Q: What are the target and the starting binder?

A: The target is glutathione S-transferase 4-like from Limulus polyphemus, possibly just one domain of it: MPYKIIDYDFTTEADLARLILDYKGIEYESVRLSKENAAEAEATAPFGKLPILEEDGEVTVGGPALPSYLAMKHDFAGSDIKQKGKCATIIVGLREMFVKFRQEDMMKLTQEEKVCLFCLIIK

The starting design is a 90-residue minibinder: GLSPMGYRAKRRMLRRMRKSHTRYIKKLIRRAERQMADAQKAIREGKDVDDNKQTKREARIAFKTLERLLRDNDEGLKRDLREADEELAQ

Computed backbone of the complex, before any changes:
């Protein structure tokens, strides 16, 4: 699956999307750009800001919608409206984890620590 | 510099944020404690032992991570309050 997640190297905004893909065992390319190197990617972003998702060379989703899109596509969401509502609730809860934690503290976490926090909430 | 009114409003906002962050992190700590306890009980009863050993390990790591994040949150908010004090003094 040719996913490319493009984010800044000084933020953790795409971490939830990466965690979803990692949990499902889905391959993806992770690109982290310095502010100086981000201009071209920003021009393709729906609101001029990273993160964005590229699928087969096309930007399909950006920003806060990114984890919800991946969760729905890869069977976190289920197909009926009630299951989609449950998925949205879980995604909001996971995003609150990142909002409630200081970004600088989140950036110090190891990958194992991030995965274990993710598992805590989904299980 | 901050005006005295702006300073008081900023401190009030920072303290509310600290309280909200602390409450949320403590809620997650309690969730981790429950998951460890439930997994341990299931292991003792011979239920899905390998899966529950994995869950227990993950919850323990999450618990330790959350304790560190709680300390970091407290120190970060204390730093923010000191910066507001410095802004008032300017």
């Amino acid at each position: 699956m040719p996913y490319k997640i493009i984010d800044y190297d000084f933020t953790t905004e795409a971490d939830l999307a990466r965690l979803i893909l990692d949990y499902k065992g889905i391959e993806y390319e992770s690109v982290r750009l310095s502010k100086e190197n981000a201009a071209e990617a920003e021009a393709t972003a729906p609101f001029g800001k990273l993160p964005i998702l590229e699928e087969d060379g096309e930007v399909t989703v950006g920003g806060p919608a990114l984890p919800s899109y991946l969760a729905m596509k890869h069977d976190f969401a289920g197909s009926d409206i009630k299951q989609k509502g449950k998925c949205a609730t879980i995604i909001v809860g996971l995003r609150e984890m990142f909002v409630k934690f200081r970004q600088e503290d989140m950036m110090k976490l190891t990958q194992e620590e991030k995965v274990c926090l993710f598992c805590l909430i989904i299980k | 510099g901050l005006s005295p009114m702006g300073y008081r409003a900023k401190r009030r906002m920072l303290r509310r944020m600290r309280k909200s962050h602390t409450r949320y992190i403590k809620k997650l700590i309690r969730r981790a404690e429950r998951q460890m306890a439930d997994a341990q009980k299931a292991i003792r009863e011979g239920k899905d032992v390998d899966d529950n050993k994995q869950t227990k390990r993950e919850a323990r790591i999450a618990f330790k991570t959350l304790e560190r994040l709680l300390r970091d949150n407290d120190e970060g908010l204390k730093r923010d309050l000191r910066e507001a004090d410095e802004e008032l003094a300017q």

Q: Where do they meet?

A: Two binder helices cover a greasy patch of the target, including M97, F101, C116, L117 and L120, bordered by charged residues such as R102, D105, E112 and E113. Every structure and binding outcome here is a prediction, with no affinity measurement behind it.

Q: What does Y24M+Q35E do to the starting design, our incumbent?

A: The predicted effect is neutral. In the binder's first helix, M24 keeps tyrosine's contacts with target M97 and K100 and adds F101, so a flexible hydrophobic chain seems able to replace the ring. E35 gives up glutamine's hydrogen bond to the target's L120 backbone, and binder E58 loses target C119 and its salt bridge to K123. Gains and losses may cancel. The incumbent stays.

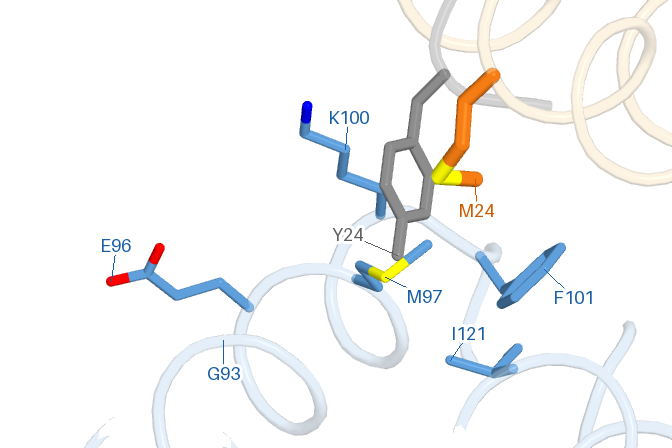
Y24M, with the old side chain gray, the new one orange and target residues, including M97, K100 and F101, blue. Here and below, any dashes link polar atoms that lie close in one sampled model; the description keeps to bonds found in a majority of the models.

Q: And L66R+D80E?

A: By the model, this candidate is far less likely to bind, and it has no reliable placement. In the incumbent's second helix, L66 rests on target L117 and D80 pairs with target R102. Glutamate preserves that charge, so the likelier culprit is charged arginine in a greasy spot, though neither replacement appears alone.

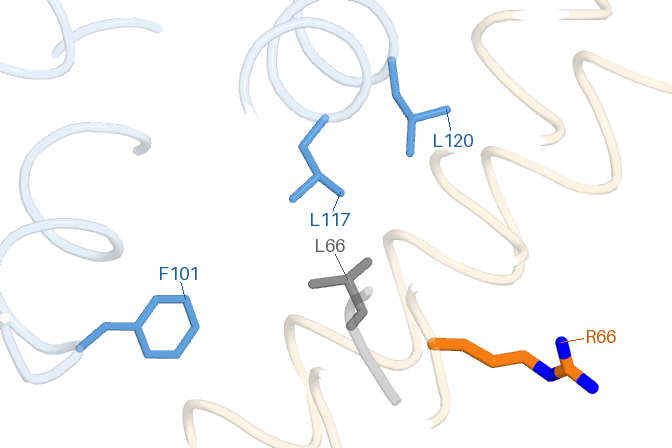
L66R with target F101, L117 and L120.

Q: What about E58A+R79F?

A: The predicted effect is strongly negative, with no trustworthy structure for the complex. Binder E58 ordinarily lies along target C116 and C119 and pairs with K123, while binder R79 pairs with target E104 despite nearby R102. Neither alanine nor phenylalanine can form a salt bridge, and alanine also lacks reach. The blame cannot be divided.

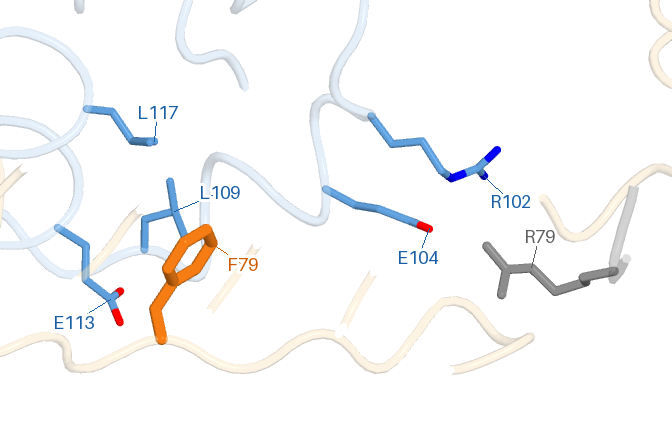
R79F laid onto the incumbent's pose, with target residues including R102 and E104.

Q: How does D80W fare?

A: The model sees essentially no change. The salt bridge to target R102 disappears, and tryptophan finds no lasting partner. Elsewhere, binder L28 gains target M97 and binder D72 stops pressing on target D105. The bridge therefore looks dispensable, which strengthens the suspicion of L66R. The incumbent stays.

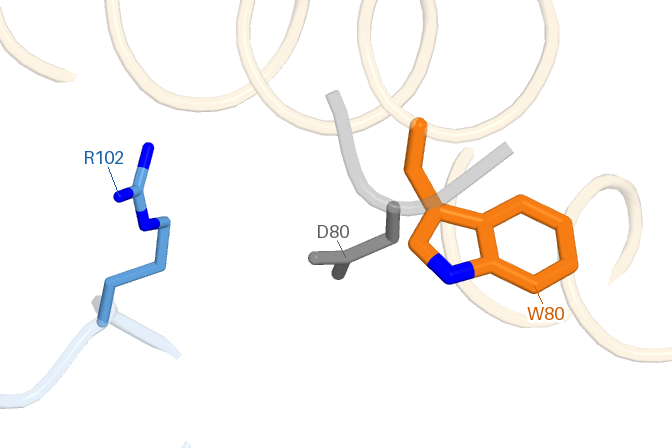
D80W with target R102.

Q: What happens with A62L+L66V?

A: Binding becomes much less likely in the model, which cannot settle on an arrangement. The binder's small A62 nestles among target C116, L117 and L120, with L66 also on L117. Leucine may crowd the first spot, while valine may fall short in the second and is less favorable in a helix. Either could be responsible.

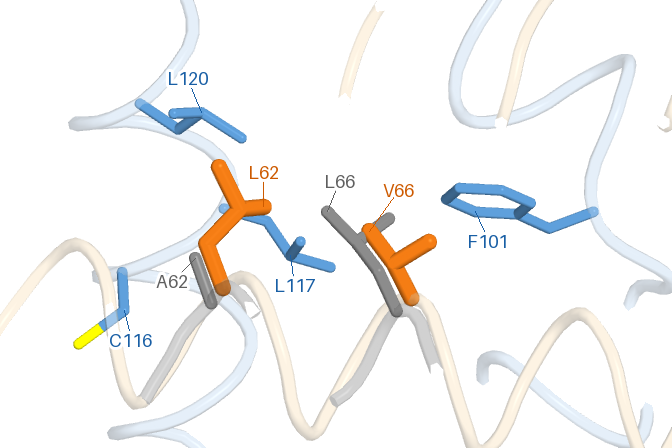
A62L+L66V laid onto the incumbent's pose, with target F101, C116, L117 and L120.

Q: And G76Q?

A: This candidate is about as likely to bind as the incumbent, by the model. Glycine, in the second helix, only grazes target R102, whereas glutamine lies against it. Binder L28 gains target M97, but binder R79 loses its salt bridge to E104, and contacts with target L109 and D105 lapse. The trade looks even, and it is not kept.

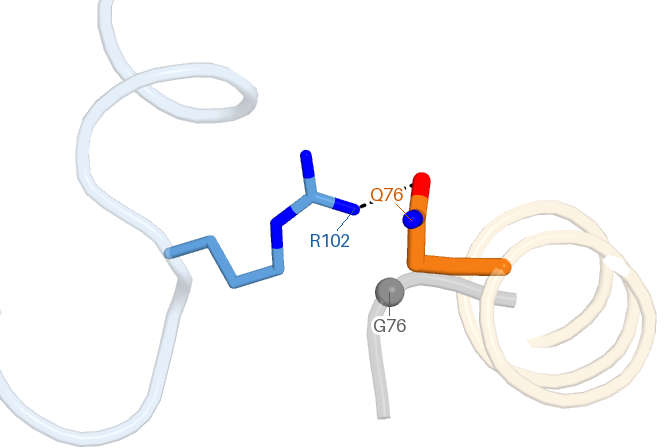
G76Q with target R102.

Q: What does D72P do?

A: Its predicted effect is negligible. Binder D72 sits against target D105, two negative charges together. Proline removes that repulsion but also most of the contact, and it tends to disturb helices, which might offset any relief. D72 remains.

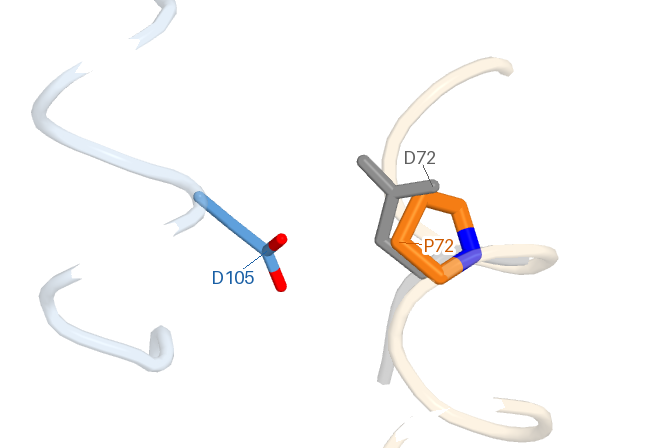
D72P with target D105.

Q: How about Y24S+I25V?

A: The predicted effect is large and negative, and the binder's position becomes uncertain. Y24 covers target M97 and K100, and I25 covers F101. Both replacements remove hydrophobic surface. Since methionine is tolerated at 24, bulk may matter more than the ring, but valine's share of the loss is unknown.

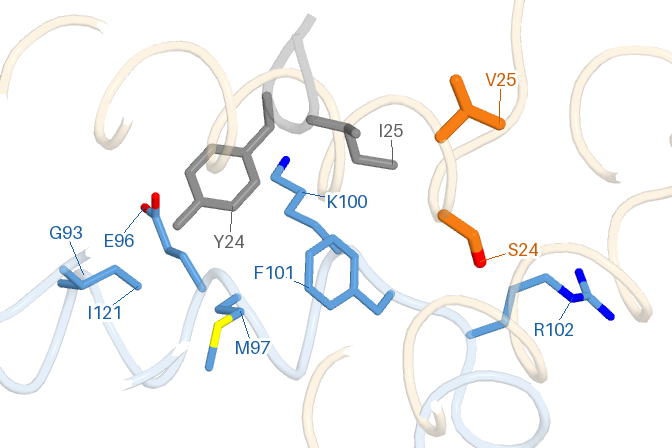
Y24S+I25V laid onto the incumbent's pose, with target residues including M97, K100 and F101.

Q: What comes of H21R?

A: The candidate is more likely to bind, by the model. In the first helix, arginine keeps histidine's hydrogen bond to the target's K100 backbone but leans on R102 instead of K100. Binder Y24 gains a hydrogen bond to the target's M97 backbone, and binder D72 is no longer close to D105, while contacts from binder I61 to E113 and T65 to L109 lapse. Arginines can stack despite their like charges, and the benefit may come from that or from the adjusted fit. H21R becomes the incumbent.

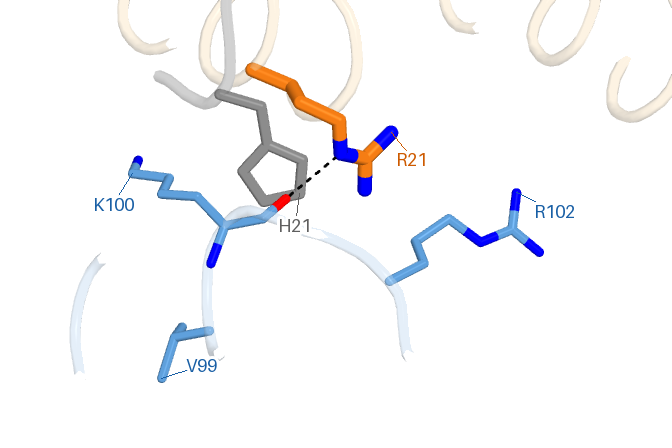
H21R with target V99, K100 and R102.

Q: What does I61Y+A62W do on that background?

A: It is far less likely to bind, by the model, and yields no dependable complex. In the incumbent, I61 touches target E112 and C116, and A62 touches C116 and L120. Two large rings may hold the helices apart. Both candidates that enlarge position 62 fare badly, although each carries a second replacement.

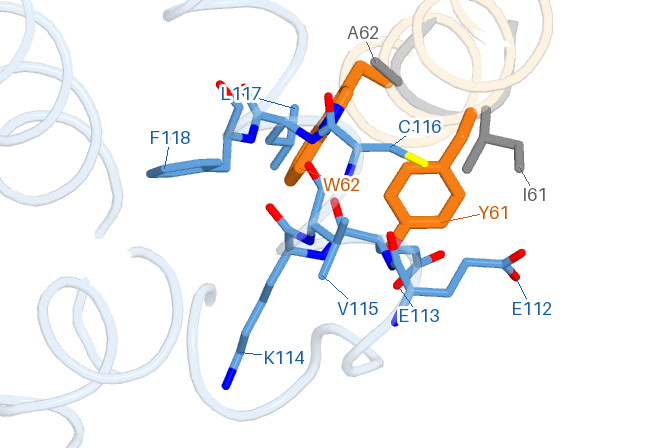
I61Y+A62W laid onto the incumbent's pose, with target residues including E112, C116 and L117.

Q: And R18A+I61F?

A: The predicted effect is about nil. Binder position 18 has no persistent target contact either way. F61 keeps isoleucine's contacts with target E112 and C116 and adds E113, while binder E58 loses C116 and L28 gains F101. A ring evidently fits at 61, pointing toward A62W as the previous candidate's problem, though tyrosine's hydroxyl could matter. The incumbent stays.

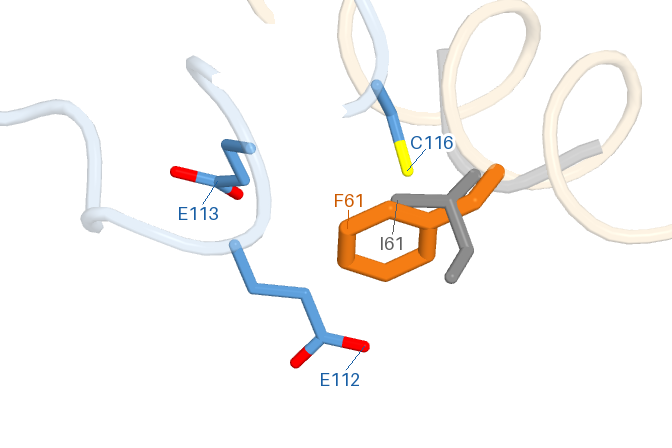
I61F with target E112, E113 and C116.

Q: What about E58D+L69A?

A: The model makes binding far less likely and offers no convincing placement. Aspartate keeps the charge of binder E58 but has less reach toward target C116, C119 and K123. Alanine removes most of the side chain that binder L69 rests on target F101. Either shortening could matter, though Y24M+Q35E suggests the K123 bridge itself can be spared.

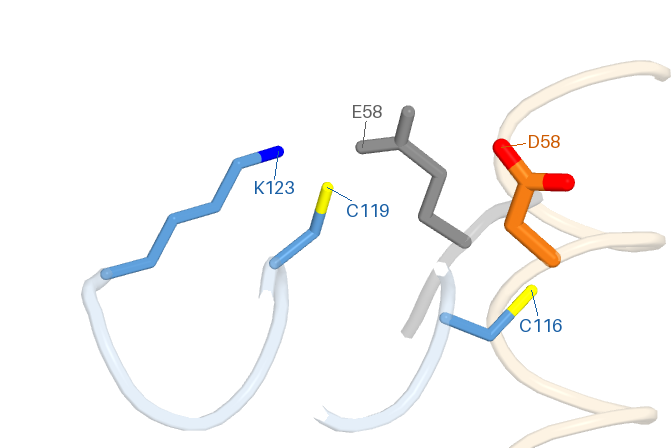
E58D with target C116, C119 and K123.

Q: How does L28F fare?

A: The predicted effect is negative. Leucine, in the first helix, only brushes target F101, L120 and I121, whereas phenylalanine presses on M97 and I121. Binder R21 and I61 also gain contacts, but Y24 loses both F101 and its hydrogen bond to the M97 backbone. The ring may displace its neighbor, so added contact need not mean a better fit. L28 remains.

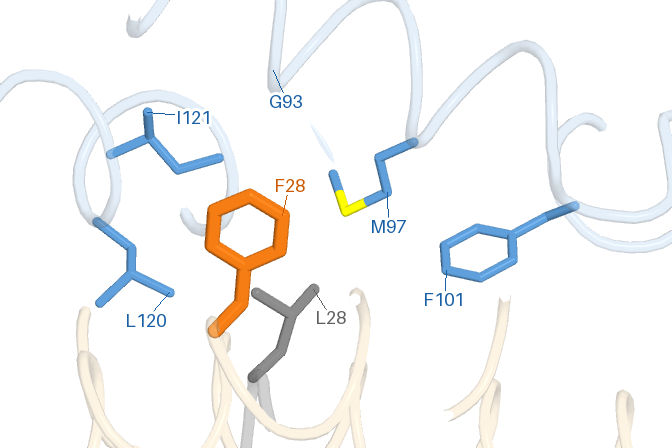
L28F with target residues including M97, F101 and I121.

Q: And A32S?

A: The model finds no real difference. Serine sits against target L120 just as alanine does, suggesting that this first-helix position accepts a small polar group. Binder R21 gains target K100 and F101, while binder D72 again approaches the like charge of D105. The incumbent stays.

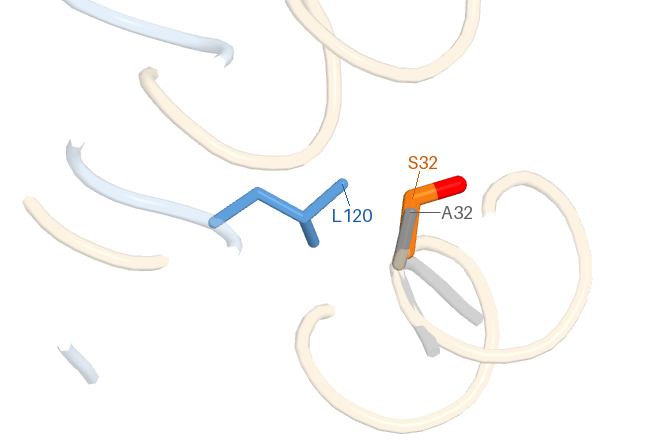
A32S with target L120.

Q: What happens with I29M+D72N?

A: The predicted effect is positive. Binder D72 has no stable target contact in the incumbent, but N72 lies against target D105 and hydrogen-bonds to it. An amide can donate to a carboxylate that aspartate would repel, and proline has no such donor. Position 29 makes no sustained target contact either way, yet neighboring L28 gains M97 and F101, so M29 may help indirectly. The credit stays with the pair, which joins H21R in the incumbent.

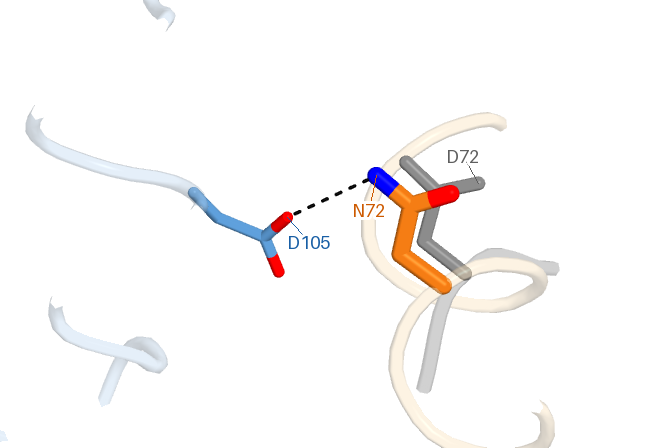
D72N with target D105.

Q: And K78E?

A: Predicted binding is essentially unchanged. Neither lysine nor glutamate at this second-helix position keeps contact with the target, which probably explains why reversing the charge matters so little. Binder R21 gains target F101, but the incumbent stays.

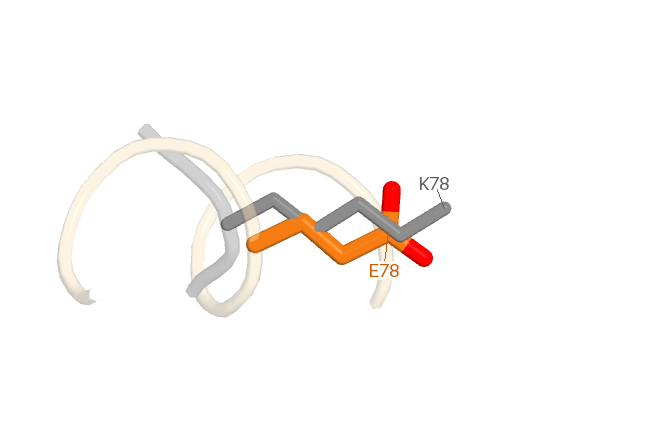
K78E, with no target residue close enough to be drawn.

Q: Which design is best overall?

A: H21R+I29M+D72N, which the model places confidently and finds far more likely to bind than the start: GLSPMGYRAKRRMLRRMRKSRTRYIKKLMRRAERQMADAQKAIREGKDVDDNKQTKREARIAFKTLERLLRNNDEGLKRDLREADEELAQ

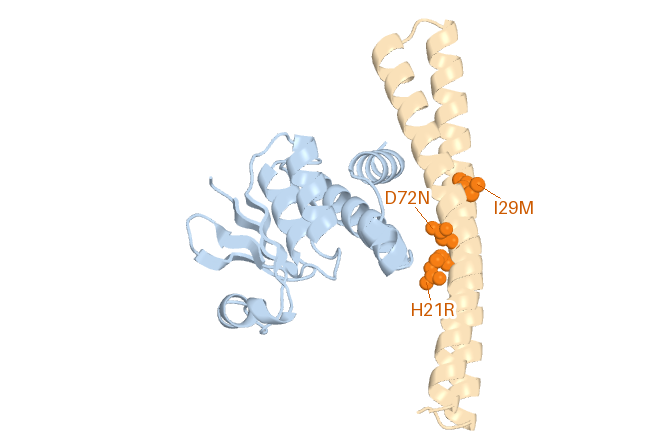
The whole final complex, with the target pale blue, the binder pale orange and side chains that differ from the start as orange spheres.

Q: What does this target want from a binder?

A: The predictions favor a close hydrophobic fit. Binder Y24, I25, L28, L66 and L69 cover target M97, F101 and L117, while small residues at 32 and 62 sit against L120. Position 24 appears to accept methionine, 32 serine and 61 phenylalanine.

Around that patch, they favor arginine at 21, bonding to the target's K100 backbone, and asparagine at 72 facing D105, the latter seen only together with M29. Binder R31 and Q35 bond to the target's backbone around L120, and R57, E58 and R68 pair with target E112, K123 and E113. The outlying salt bridges from binder 79 and 80 look less important.

They argue against phenylalanine at 28. On evidence from paired replacements only, they also argue against enlarging 62, putting a charge at 66, and shortening 24, 25, 58, 66 or 69.